The target was a DUF2796 domain-containing protein from a Solemya velum gill symbiont, possibly just one domain of it: MTLLFSSLLIYPIQILASEHEHDHEHHAAHVHGEAQLLIAVDSHHLDIEFSSPAMNLVGFEYQPQNNSQLEAVKSAIDILNQPDQLFILPIDAECEALSLNVESPFSGHEEHAHGEETHSDFAAHYHFQCANMSQLKRIEINIFKQFPATDVIEVQSISRQGQQKRDLTPEHNSVEL

The starting design was a 63-residue minibinder: MLNIYKFLFRVVKYRFKDDFPDEVEDLDLNDPEDQKIFIDEMIEFARSIGDPVWLRVFLPYRQ

The site lay mostly on the target's strands, where hydrophobic Leu38, Ala40 and Ile158 sat among polar residues such as Asp42, Asp47, Glu49 and Gln163, beside a loop carrying Arg160. The binder met it with its N-terminal loop and helices 1 and 3. All structures here were computed, as was every verdict on whether binding rose, fell or held steady; nothing was measured.

## Trial 1: Val53→Met

Binder Val53, in helix 3, rested against target Arg160. Changing it to methionine was predicted to improve binding greatly, and this variant became the current lead. Met53 kept that contact and also reached target Asp42 and Ser159. Its longer, flexible side chain probably covered surface that valine was too short to reach.

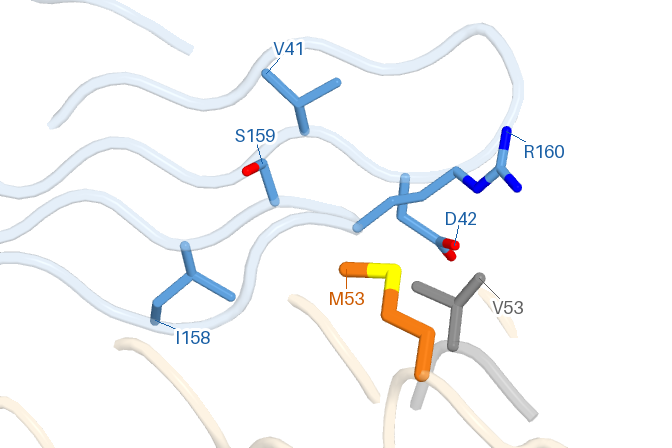
Val53→Met near target Asp42, Ser159 and Arg160, with the old side chain gray, the new one orange and target residues blue. Here and below, any dashes link polar atoms that lie close in one sampled model; the discussion ignores those that don't recur across predictions.

## Trial 2: Ile4→Tyr and Tyr61→Gln

Binder Ile4, in helix 1, touched target Leu38 and Gln156, while Tyr61, in helix 3, hydrogen-bonded to target Gln156 and Gln163. The double mutant ranked far lower than the current lead. Both new residues bonded to Gln163, but Tyr4 no longer touched Leu38 and the binder shifted. Crowding by the new ring or the loss of bulk at 61 could have been responsible.

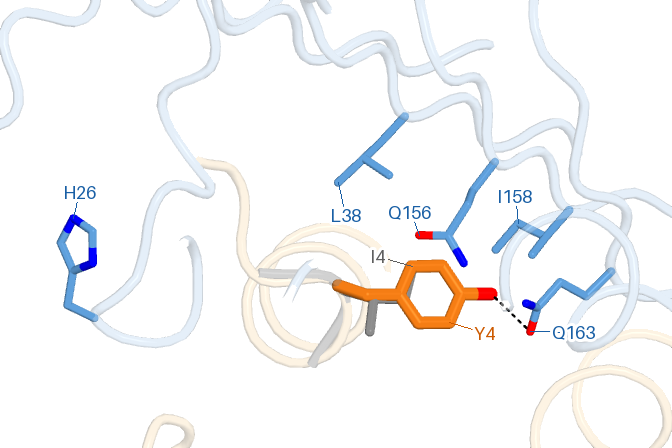
Ile4→Tyr with target Leu38, Gln156, Ile158 and Gln163.

## Trial 3: Leu2→Arg

In the binder's N-terminal loop, Leu2 lay across target Gln36, Leu37, Leu38, Glu49, Phe50 and Ser51, its backbone bonded to Gln36. Arginine here was predicted to impair binding. It kept the backbone bond and formed a salt bridge with Glu49, but left Leu37, Leu38 and Phe50. An exposed ion pair apparently could not repay the lost hydrophobic packing.

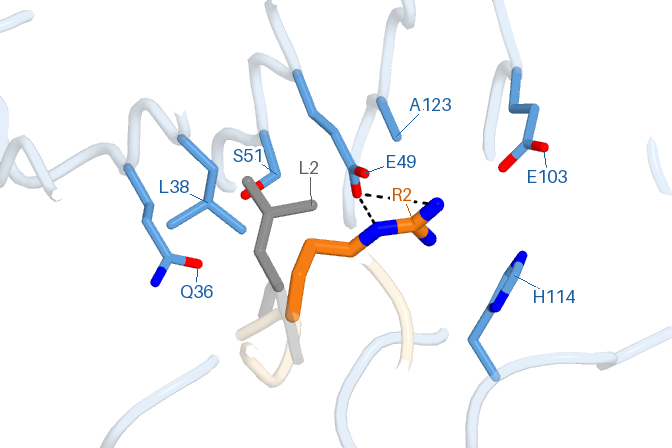
Leu2→Arg with target Gln36, Leu38, Glu49 and Ser51.

## Trial 4: Arg56→Gln

Binder Arg56, in helix 3, only grazed the target loop from Arg160 to Gly162. With glutamine in its place, the ranking was essentially unchanged, and Arg56 stayed. Gln56 just brushed Arg160, so there was probably little to gain or lose.

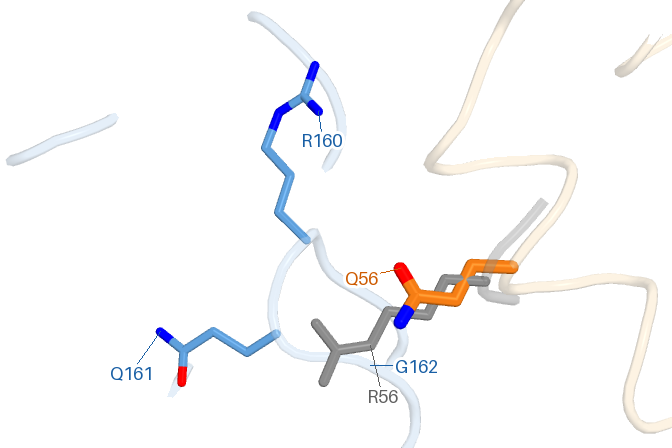
Arg56→Gln beside target Arg160, Gln161 and Gly162.

## Trial 5: Arg15→Gln and Tyr61→Phe

Binder Arg15, in helix 1, formed a salt bridge with target Asp42, and Tyr61 bonded to target Gln156 and Gln163. Together the mutations ranked lower. Gln15 and Phe61 still touched Asp42 and Gln163, respectively, but without those polar interactions, and binder Trp54 lost its hydrogen bond to Asp42. Leaving that carboxylate short of partners was a plausible cause, though neither mutation was tested alone.

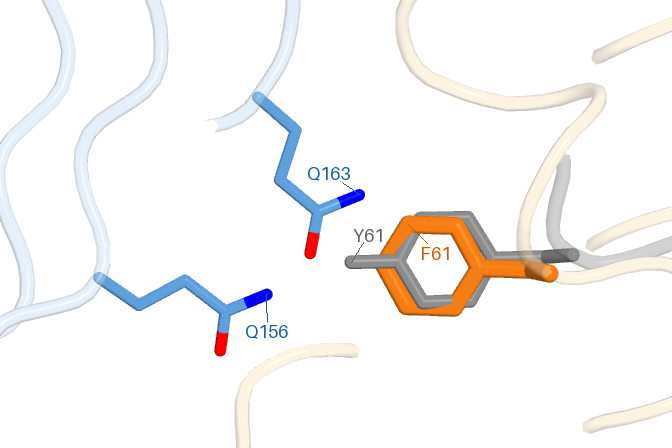
Tyr61→Phe with target Gln156 and Gln163.

## Trial 6: Phe7→Lys

From helix 1, binder Phe7 covered target Leu38, Ile39, Ala40, Asp47 and Glu49. Predicted binding was severely impaired by lysine. The binder moved, Lys7 bonded to target Gln36, and binder Leu2 lost its hold on that residue. A long, charged side chain probably suited the nonpolar patch around Leu38 and Ala40 poorly.

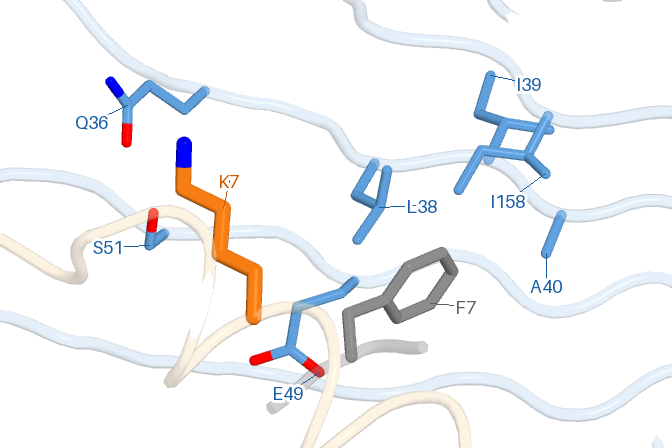
Phe7→Lys with target Gln36, Leu38, Ala40 and Glu49.

## Trial 7: Val11→Leu

Binder Val11, a helical turn beyond Phe7, sat against target Ala40 and Asp47. The leucine variant ranked much lower. Leu11 touched the same residues, but binder Met53 lost target Ser159 and Trp54 lost its bond to target Asp42. This suggested a tight space, where a slightly larger side chain disturbed neighboring contacts.

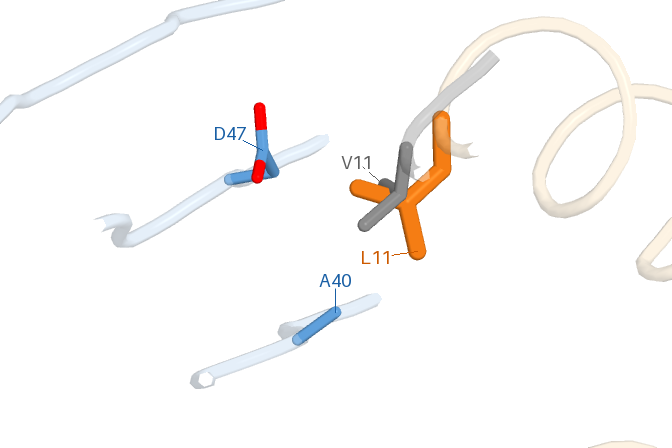
Val11→Leu against target Ala40 and Asp47.

## Trial 8: Phe7→Tyr and Met53→Pro

These mutations replaced the binder's ring over target Leu38 and Ala40 and its methionine against Asp42, Ser159 and Arg160. The pair was predicted to impair binding heavily. No reliable placement of the binder emerged, so there were no new contacts to interpret. A buried hydroxyl at 7 could have been costly, as could proline's short reach and rigid backbone at 53.

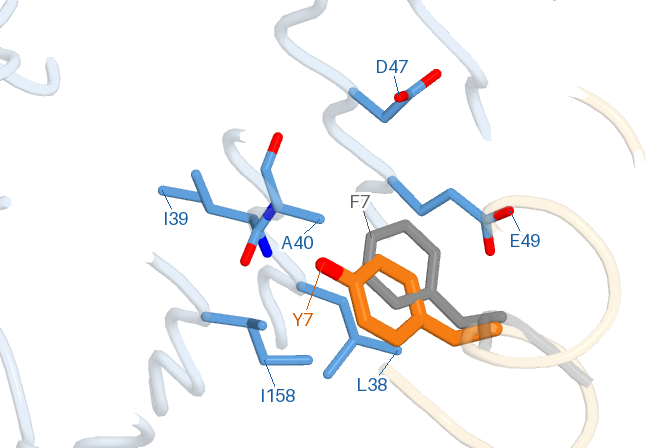
Phe7→Tyr laid onto the earlier design's pose, with target Leu38, Ala40, Asp47 and Glu49.

## Trial 9: Leu2→Gln and Tyr5→Leu

Binder Leu2 spanned the target strands around Leu38 and Phe50, whereas Tyr5, in helix 1, had no consistent target contact. This combination fell below the current lead in the ranking. Neither new residue held on to the target, the pose changed, and binder Met1 lost its backbone bond to target Asp121. Losing Leu2 seemed the likelier cause given trial 3, although an effect of Leu5 could not be excluded.

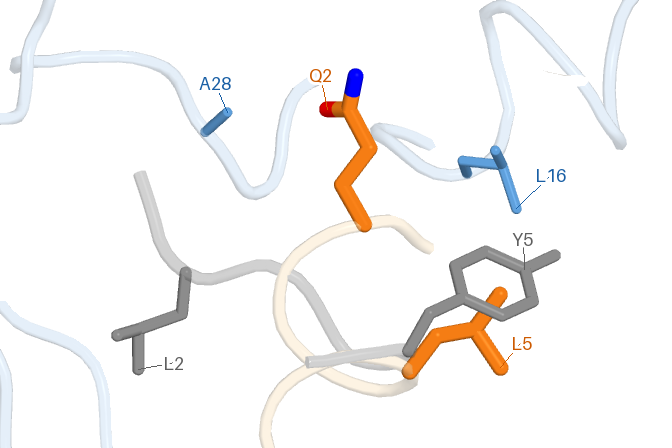
Leu2→Gln and Tyr5→Leu, with the old binder laid onto the new pose and target Leu16 and Ala28 drawn.

## Trial 10: Val11→Leu and Tyr61→Trp

Binder Val11 contacted target Ala40 and Asp47, and Tyr61 bonded to target Gln156 and Gln163. Enlarging both gave a far lower ranking. In a shifted pose, Leu11 lost Ala40, while Trp61 lay against Gln163 without the hydrogen bonds. Val11→Leu had been very costly alone, so the result said little about tryptophan.

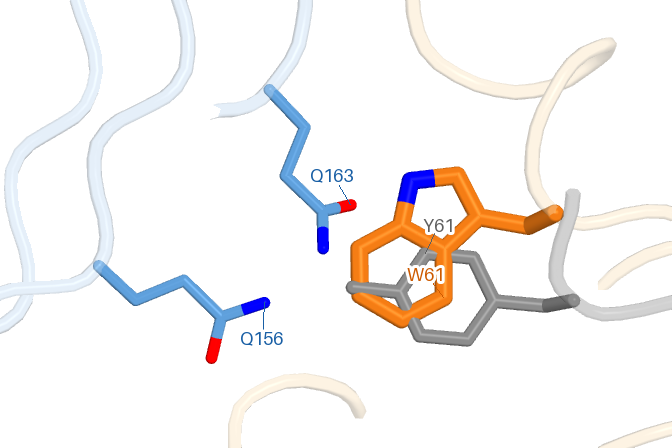
Tyr61→Trp with target Gln156 and Gln163.

## Trial 11: Leu8→Met and Arg15→Asn

In the binder's helix 1, Leu8 leaned on target Ile158 and Arg15 paired with target Asp42. A large impairment of binding was predicted for this variant. Met8 still touched Ile158 and Asn15 hydrogen-bonded to Asp42, but the binder moved and its Trp54 came away from Asp42. As in trial 5, a neutral amide may have been a poor substitute for arginine, though Met8 could have shared the blame.

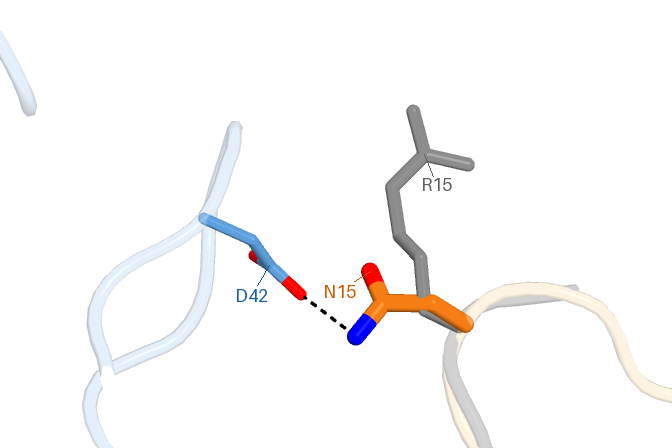
Arg15→Asn near target Asp42, with the old binder laid onto the new pose.

## Trial 12: Phe7→Leu

This mutation again replaced the binder's ring over target Leu38, Ile39, Ala40, Asp47 and Glu49. It ranked far below the current lead. The binder could not be placed with confidence, so contacts offered no explanation. Hydrophobicity alone seemed insufficient, perhaps because branched leucine fitted the strand surface less well than a flat ring.

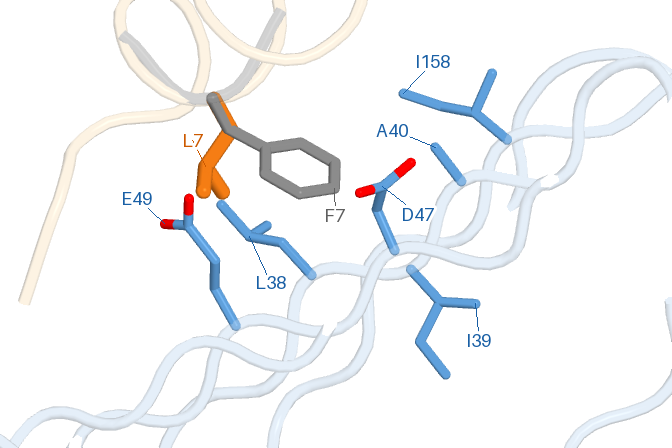
Phe7→Leu laid onto the earlier design's pose, with target Leu38, Ile39, Ala40 and Ile158.

## Trial 13: Tyr14→Phe

Binder Tyr14, in helix 1, rested on target His127. Removing its hydroxyl left predicted binding about the same, and the mutation was not kept. Phe14 made the same contact, suggesting that the hydroxyl had contributed little.

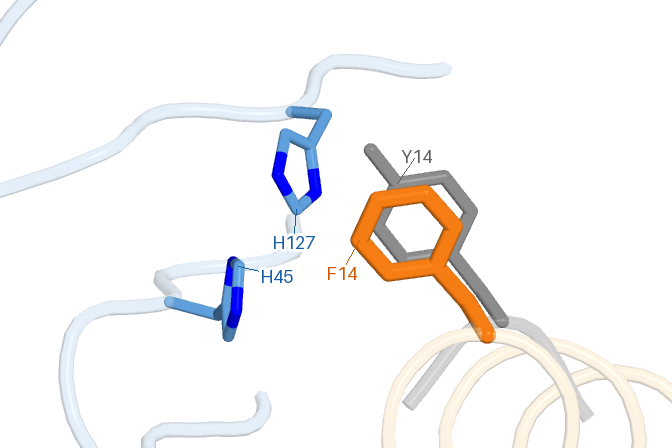
Tyr14→Phe near target His45 and His127.

## Trial 14: Tyr14→Arg

Here the binder's ring against target His127 gave way to a positively charged side chain. The variant ranked higher and became the current lead. Arg14 kept His127, added target His45 and formed a salt bridge with target Asp47. Arginine probably helped because it could lie against the histidines while also pairing with an acid, which neither ring could do.

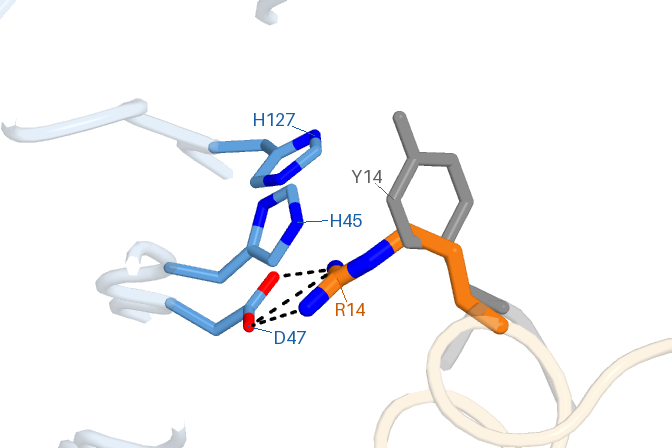
Tyr14→Arg with target His45, Asp47 and His127.

## Trial 15: Phe7→Ser and Arg56→Tyr

In the current lead, binder Phe7 covered its usual patch plus target Ile158, and Arg56 bonded to the backbone of target Arg160 and touched Gln161 and Gly162. Replacing both made no clear difference to the ranking, so neither mutation was carried forward. The binder repositioned, with Ser7 hydrogen-bonding to target Glu49 and the Tyr56 backbone to target Gln163. Those bonds may have offset the missing ring, but the contacts did not really explain why this variant fared so much better than the others at position 7.

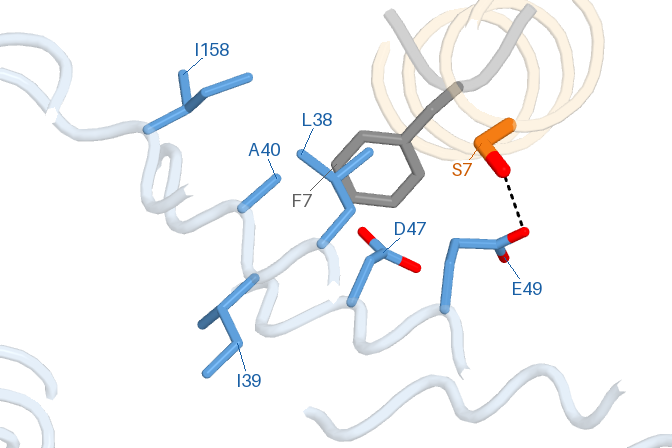
Phe7→Ser with target Leu38, Ala40, Glu49 and Ile158.

## Trial 16: Pro60→Glu and Tyr61→Phe

In helix 3, binder Pro60 scarcely reached target Gln163, while Tyr61 bonded to target Gln156 and Gln163. The pair was predicted to improve binding, and both mutations entered the current lead. Glu60 hydrogen-bonded to the Gln163 backbone, and Phe61 traded its predecessor's bonds for packing on target Ile158 while still touching Gln163. Removing proline may also have steadied the helix. Neither mutation could be credited alone, but Phe61 was evidently acceptable here, which hinted that Arg15→Gln had been the problem in trial 5.

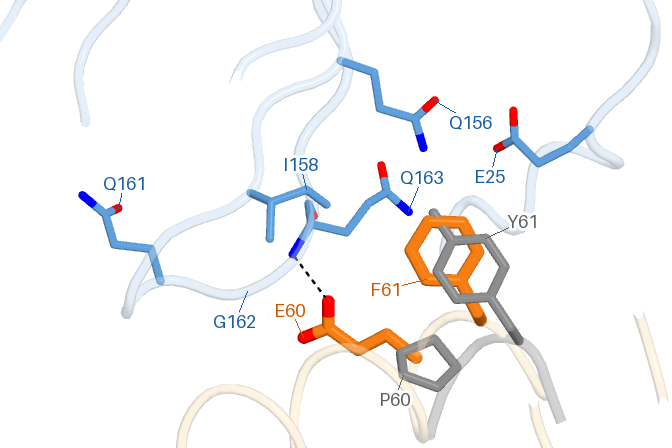
Pro60→Glu and Tyr61→Phe with target Gln156, Ile158 and Gln163.

## Trial 17: Gln63→Leu

Gln63, the binder's C-terminal residue, had no lasting contact with the target. The leucine variant ranked about level with the current lead and was not adopted. Leu63 found no steady partner either, as might be expected of a loose chain end.

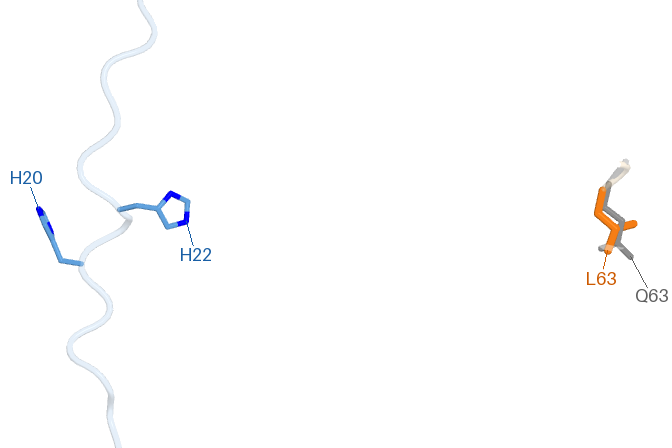
Gln63→Leu with target His20 and His22.

## Trial 18: Glu60→His

Binder Glu60 was hydrogen-bonded to the backbone of target Gln163. Histidine was predicted to impair binding, so glutamate stayed. His60 bonded to Gln163 and lay against it, but the backbone bond was gone, binder Phe61 lost target Ile158, and binder Arg56 lost its packing on target Gln161 and Gly162. Glutamate probably held this end of the helix in a better position.

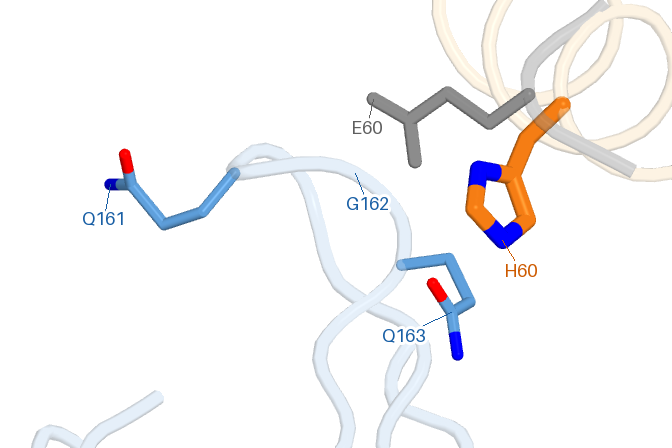
Glu60→His with target Gln161, Gly162 and Gln163.

## What this target wants from a binder

The best design came from trial 16 and carried Tyr14→Arg, Val53→Met, Pro60→Glu and Tyr61→Phe. It ranked far higher than the start, with a confidently predicted interface: MLNIYKFLFRVVKRRFKDDFPDEVEDLDLNDPEDQKIFIDEMIEFARSIGDPMWLRVFLEFRQ

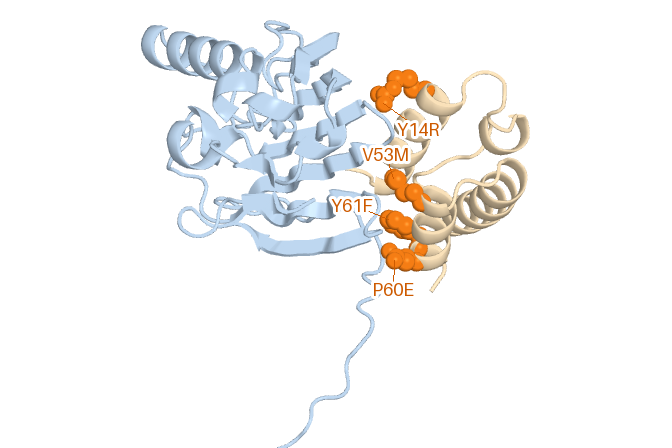
The whole final complex, with the target pale blue, the binder pale orange and side chains that differ from the start as orange spheres.

The predictions favored a closely fitted hydrophobic center on target Leu38, Ala40 and Ile158. On the binder, that meant leucine at 2, small valine at 11 and phenylalanine at 7, although serine at 7 was tolerated alongside Tyr56 in a different pose. Ile4 and Leu8 completed this surface but were never mutated alone.

Around that center, the models preferred arginine at binder position 14 for target Asp47 and, less certainly, at 15 for target Asp42. In helix 3, they favored methionine's reach at 53, the largest single gain, and Glu60 with Phe61 beside target Gln163 and Ile158. Positions 56 and 63 appeared more forgiving.

The predictions argued against polar residues at 2, lysine or leucine at 7, extra bulk at 11 and histidine at 60. New salt bridges and hydrogen bonds tended to pay off when the surrounding packing survived, and seldom when they displaced it.